# Nanobody substitutions against a DUF503 domain-containing protein

The target was a DUF503 domain-containing protein from Dolosicoccus paucivorans.

Target sequence: MSYVIVTAYEVELYFFESHHLKDKRRVLKSLIQRGRQRFGLSISEVDHLDHWQTGTIGLAIVSNSDSHNERIIDRFLKAIEEWYPVEITKLSRY

Starting nanobody, numbered sequentially like the target: QVQLQESGGGLVQAGGSLRLSCAASGSTSKIYTWGWYRQAPGKQREFVAISRKKLTSYAGSVKGRFTISRDNAKNTVYLQMNSLEPEDTAVYYCNVPTPDGDYWGQGTQVTVSA

Backbone model:
């Protein structure tokens, strides 16, 4: 039996070093690109587009395993807090 | 090496409650992420709940009925299960993902009778 498991999240971020909308957008653009390239995520900004210090991304990944998907997402979430001046303030699983 | 031991499973009547615990031991550093999964007979293991730092997420089928919580001082995660239904019958596993791979407990049986 084949299994197709799609795991998706909405992730709210706070950009604690941002002072202008362009500061947030620069960080978020890099974060999204690395999410796509290093983690294989489908990922985009989905809310708070014009907010200078808050951003919301949507992300998804597919495999045959819930736990595999959650592990990849967990690694990404840890990495972005390490690489960028951001804090994850809300997680919403679909 | 992390070793996980679940406890708190058992037989309960529909509408009842159970609280599961999972304690981590061995060479533990601060655990970032805890997960709960379950597997019913003849089905794939499925996601139930996850705790990442102070944030939580749930499978739709248990949202509003189950609550994950953690006690970092005790290296322990909990799953409070309320309004249990026969469809919640499964072996429940705790999980700790790490860069080296996933660690899993041996599981605890939860049986919900009509």
């Amino acid at each position: 039996m084949s299994y197709v498991i799609v795991t998706a999240y909405e992730v709210e971020l706070y950009f604690f070093e941002s002072h202008h909308l362009k500061d947030k957008r620069r960080v978020l653009k890099s974060l999204i690109q690395r999410g796509r390239q290093r983690f294989g995520l489908s990922i985009s900004e989905v809310d708070h587009l014009d907010h200078w210090q808050t951003g919301t991304i949507g992300l998804a990944i597919v495999s045959n395993s819930d736990s595999h998907n959650e592990r990849i997402i967990d690694r990404f979430l840890k990495a972005i807090e390490e690489w960028y001046p951001v804090e994850i303030t809300k997680l919403s699983r679909y | 090496q992390v070793q996980l031991q679940e406890s708190g499973g058992g037989l309960v009547q529909a509408g009842g409650s159970l609280r599961l615990s999972c304690a981590a031991s061995g060479s533990t550093s601060k655990i970032y992420t805890w997960g709960w999964y379950r597997q019913a007979p003849g089905k794939q293991r499925e996601f139930v709940a996850i705790s990442r730092k102070k944030l939580t997420s749930y499978a739709g089928s248990v949202k509003g009925r189950f609550t994950i919580s953690r006690d970092n001082a005790k290296n322990t995660v909990y799953l409070q299960m309320n309004s249990l239904e026969p469809e919640d019958t499964a072996v429940y596993y705790c999980n700790v993902p790490t860069p080296d791979g996933d660690y899993w407990g041996q599981g605890t049986q939860v049986t919900v009778s009509a």

All structures and effects on binding described here were predicted by a model, not measured.

## Y32W and T33W

Combining Y32W and T33W in CDR1 came out far behind the starting design in the prediction. The binder's Y32 had rested against target K78 and hydrogen-bonded to E81, while T33 had hydrogen-bonded to target D74. With two tryptophans, no reliable complex emerged, perhaps because they crowded this helix.

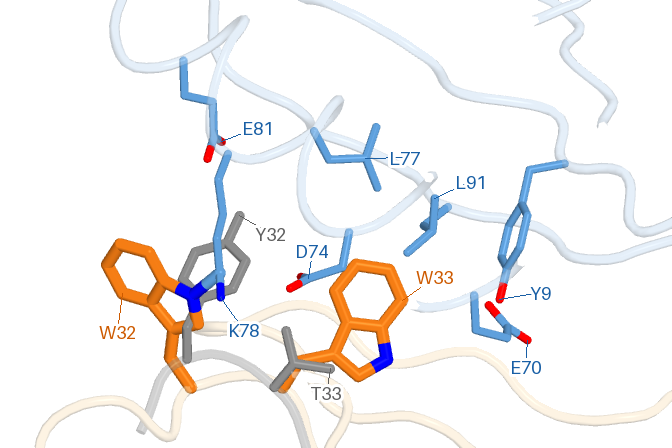
Y32W and T33W near target D74, K78 and E81, with old side chains gray, new ones orange and target residues blue. Dashes in these pictures mark polar contacts in a single prediction; a bond that most other predictions lack is treated as absent in the text.

## Y32R

Y32R alone also gave a far poorer predicted binder. Arginine could in principle pair with target E81, but it would also bring positive charge beside K78. The model found no convincing placement, leaving that explanation tentative.

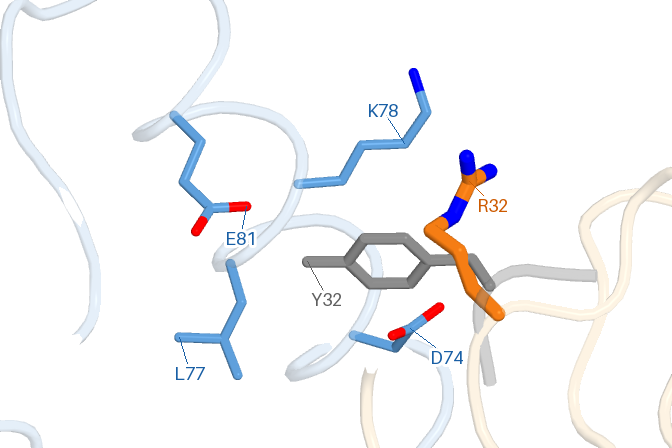
Y32R with target D74, L77, K78 and E81.

## I50R and R52K

Predicted affinity was much lower with I50R and R52K in CDR2. The binder's I50 had only grazed target Y9 and E70, whereas R52 had formed a salt bridge with D74 and lain against L77 and L91. Docking became uncertain, and neither substitution could be singled out.

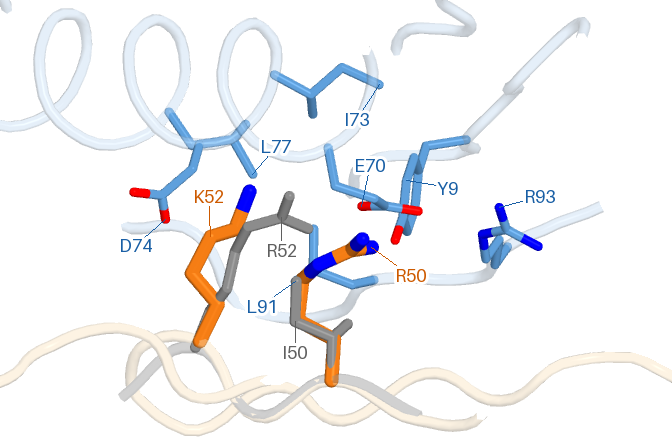
I50R and R52K laid onto the earlier pose, near target Y9, E70, D74 and L77.

## Y32Q

With Y32Q, the modelled interface improved, and this variant became the current lead. Glutamine kept the contact with target K78 but lost the hydrogen bond to E81, which was apparently dispensable. A smaller, neutral side chain may have suited this spot better than a ring or a positive charge.

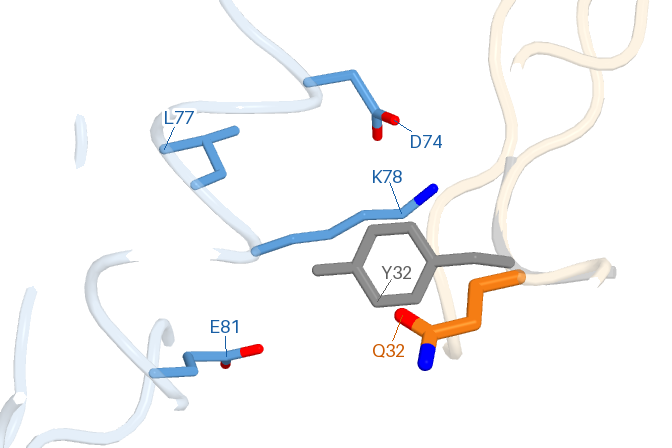
Y32Q beside target K78 and E81.

## L55G and D102V

L55G with D102V greatly reduced predicted binding relative to the current lead. The binder's L55 had covered the target strand from I88 to L91, and glycine, lacking a side chain, held no lasting contact. In CDR3, D102 had touched target R71, but V102 met Y14 as the nanobody docked differently. Either loss could have dislodged it.

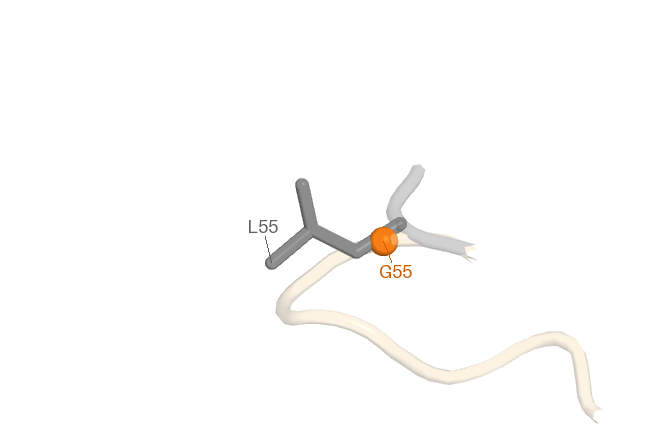
L55G, with the old binder laid onto the new pose and no target residue close enough to draw.

## T33N and P97R

The variant carrying T33N and P97R fell far behind in the prediction, with no dependable pose. The binder's T33 had hydrogen-bonded to target D74, and P97 had brushed R71, D74 and K78. Asparagine may have disturbed that bond, or arginine may have been repelled by the two basic neighbours.

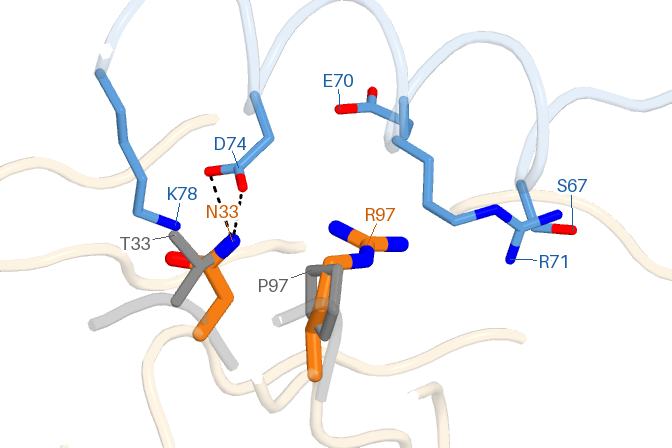
T33N and P97R near target R71, D74 and K78.

## K53Y and P97W

Predicted binding dropped sharply with K53Y and P97W, and the complex could not be modelled confidently. Tyrosine could not reproduce the salt bridge from binder K53 to target E81. Tryptophan replaced a compact, rigid proline close to the target helix, so bulk was another possible cause.

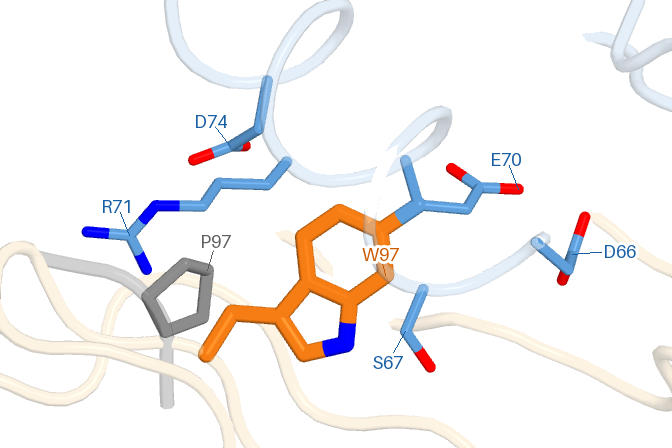
P97W near target S67, E70, R71 and D74.

## L55F

On its own, L55F made the modelled interface deteriorate badly. Phenylalanine lay along the same target residues as leucine, I88 to L91, but other contacts shifted. The binder's R52 lost its hydrogen bond to the target L77 backbone, T33 loosened against D74, and I50 replaced F47 against E70. The larger ring may have fitted only at its neighbours' expense.

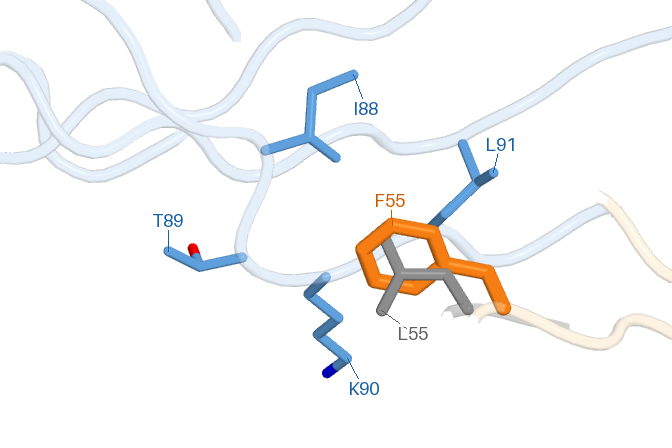
L55F against target I88, T89, K90 and L91.

## T28D, R52F and L55F

Together, T28D, R52F and L55F came out ahead in the prediction, and all were carried forward into the current lead. The binder's R52 had bridged to target D74 and E81; F52 instead settled against L77, K78 and I88, trading charge pairing for nonpolar contact. F55 covered the strand, while position 28 stayed clear of the target. Since L55F alone had hurt, the two rings may have complemented each other, although no variant isolated R52F or T28D.

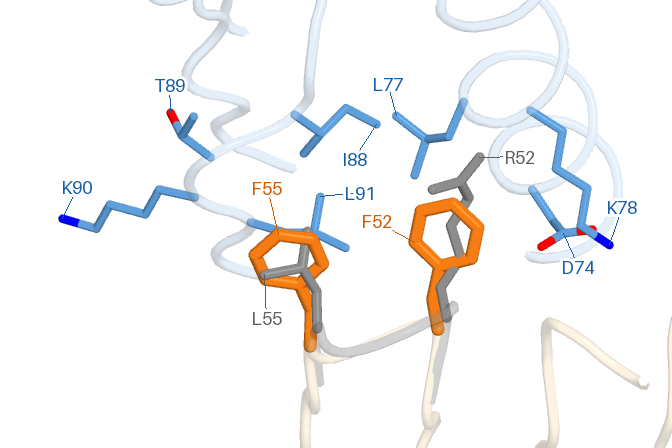
R52F and L55F with target L77, K78 and I88 to L91.

## F55S and D102R

F55S plus D102R produced a much poorer predicted binder. Serine retained only target K90 of the ring's strand contacts. Where binder D102 had paired with target R71, arginine paired with E70 and D74. The pose shifted, separating binder Q32 from K78 and T33 from D74, and the new salt bridges apparently did not compensate.

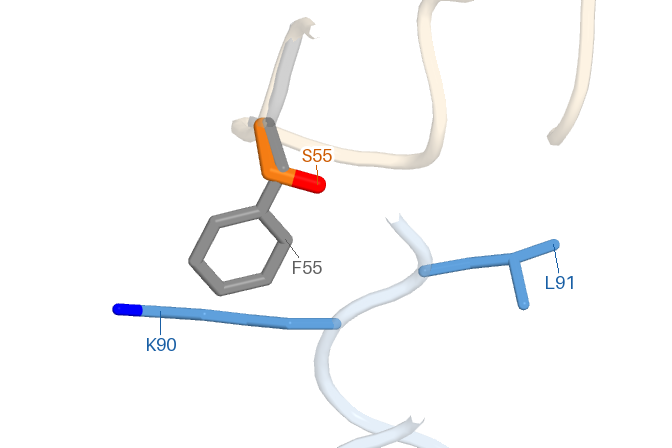
F55S near target K90 and L91, with the old binder laid onto the new pose.

## F55V and A59P

Predicted affinity was lower with F55V and A59P. Valine reached target T89 and L91 but no longer I88 or K90, while binder position 59 still only skimmed R93. The binder's S57 gained hydrogen bonds to the strand backbone, but T33 lost its bond to K78. Reduced strand coverage was a plausible cause, though the proline may have contributed.

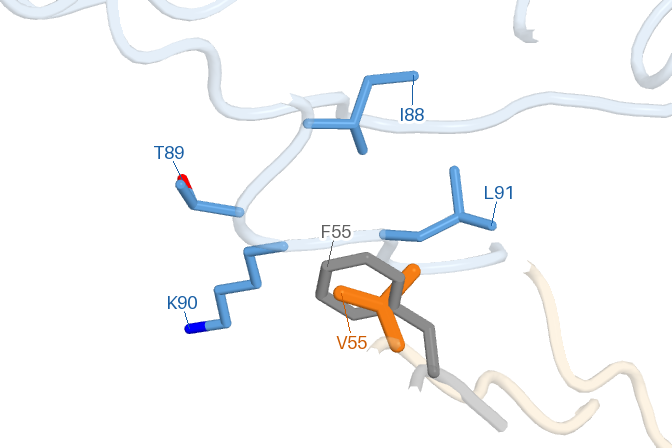
F55V beside target I88, T89, K90 and L91.

## F52W, F55Y and P97G

The combination of F52W, F55Y and P97G severely reduced predicted binding and left no trustworthy pose. The binder's phenylalanines had covered target L77, K78 and I88 to L91, and both replacements added bulk and polarity. Glycine may also have loosened CDR3, where the P97 backbone had hydrogen-bonded to target K78.

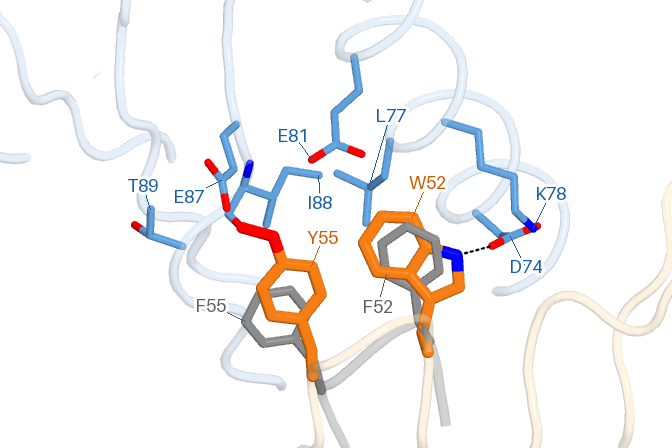
F52W and F55Y near target L77, K78, I88 and T89.

## T33S, F55L and Y58W

With T33S, F55L and Y58W, the modelled interface deteriorated. Serine kept the hydrogen bond to target D74, but lost threonine's snug fit there and its bond to K78; binder Q32 also left K78. Leucine reached the same strand residues as phenylalanine, and binder position 58 remained peripheral. A weaker hold on the helix was one possible explanation.

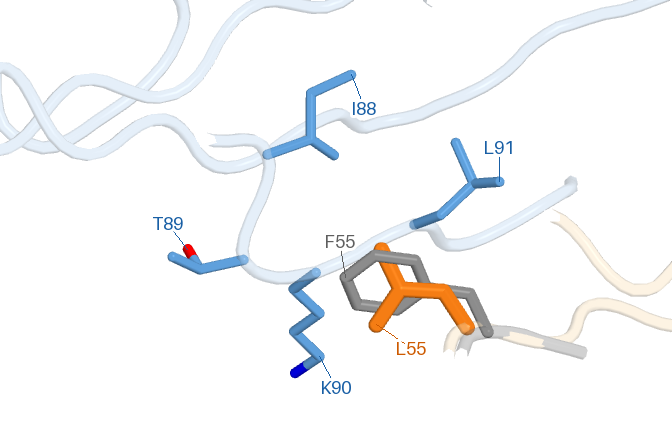
F55L along target I88 to L91.

## A59V and T98K

A59V and T98K left predicted binding essentially unchanged and were not carried forward. The binder's V59, like alanine, only grazed target R93, and K98 in CDR3 just brushed R71 and R75. Both positions probably lay too near the rim for these substitutions to matter.

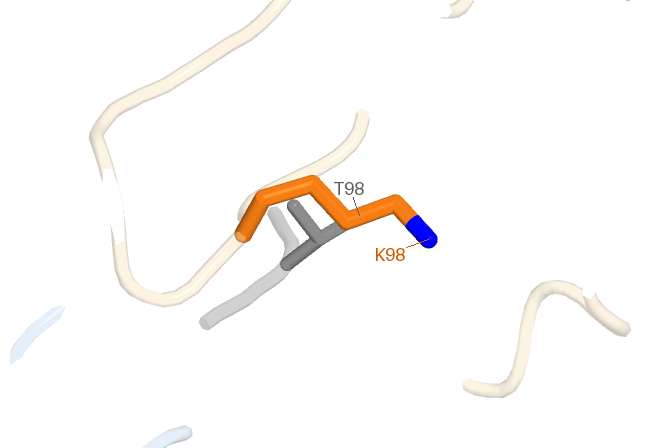
T98K, with no target residue close enough to draw.

## S57T and P99D

S57T with P99D gave a better predicted binder, which became the current lead. The binder's S57 had rested on target R93; threonine, with its extra methyl group, also reached L91 and Y9 and hydrogen-bonded to Y9. D99 made only a glancing contact with target R75, where proline had held none. Elsewhere, binder I50 gained contact with E70, and D102 lost its salt bridge to R71. The contacts pointed toward T57, but the substitutions were not separated.

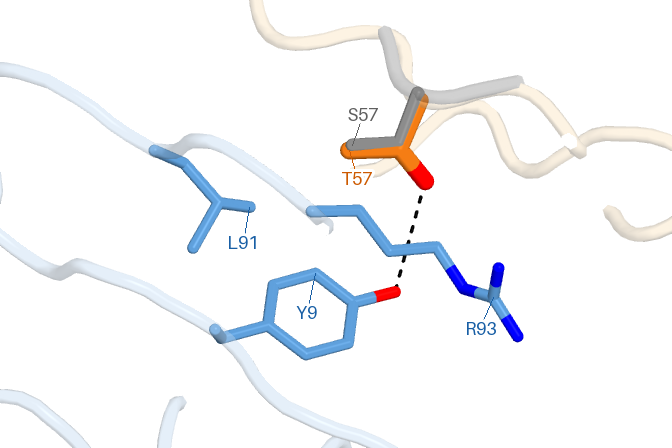
S57T with target Y9, L91 and R93.

## T57S and P97R

Pairing T57S with P97R put the variant far behind in the prediction, without a credible pose. Serine removed the methyl group near target Y9, L91 and R93, but earlier leads had docked well with it. Suspicion therefore fell on the binder's P97R, which again placed positive charge near target K78.

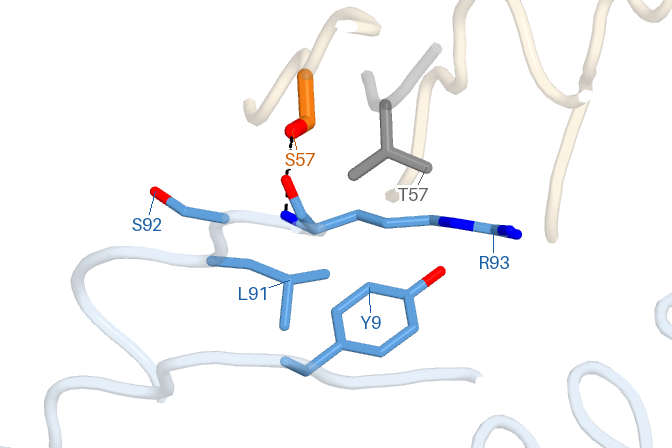
T57S near target Y9, L91 and R93.

## F52M, T57I and A59L

Predicted binding was reduced by F52M, T57I and A59L. Methionine kept target L77 and exchanged K78 for L91. Isoleucine preserved threonine's nonpolar contacts but could not hydrogen-bond to target Y9, and binder L59 made no persistent contact. The binder's K54 took over the E81 salt bridge from K53, and P97 lost its bond to K78. Any of these changes could have contributed.

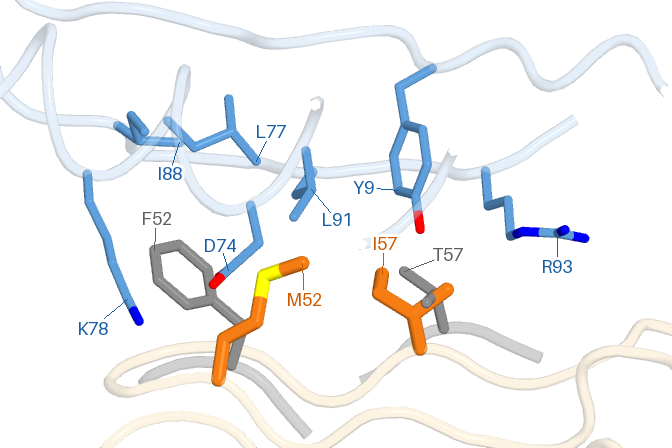
F52M and T57I with target Y9, L77, K78, L91 and R93.

## What the predictions favored

The best design carried T28D, Y32Q, R52F, L55F, S57T and P99D. It came out far ahead of the start in the prediction, with a confidently modelled interface.

Final sequence: QVQLQESGGGLVQAGGSLRLSCAASGSDSKIQTWGWYRQAPGKQREFVAISFKKFTTYAGSVKGRFTISRDNAKNTVYLQMNSLEPEDTAVYYCNVPTDDGDYWGQGTQVTVSA

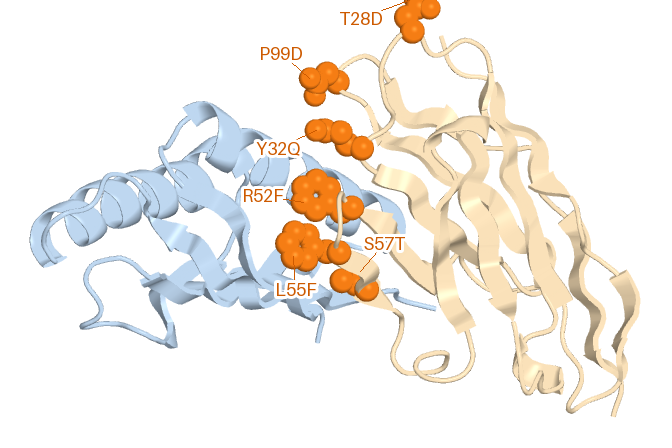
The final complex, with the target pale blue, the binder pale orange and side chains differing from the start as orange spheres.

Along the target helix, the predictions favored neutral Q32 against K78, compact T33 hydrogen-bonding to D74 and K78, positive K53 opposite E81, and rigid P97. Across L77 and the I88 to L91 strand, they favored F52 and F55 together, with T57 offering a hydroxyl to target Y9 and nonpolar contact to L91 and R93. The binder's framework residues Y37, Q44, F47 and W104, never varied, supported the interface around target Y3, D66, S67 and E70.

The predictions argued against arginine at binder position 32, small side chains at 55, and F55 alongside R52. Variants replacing T33, P97 or D102 were also consistently poorer predicted binders, though each carried other substitutions.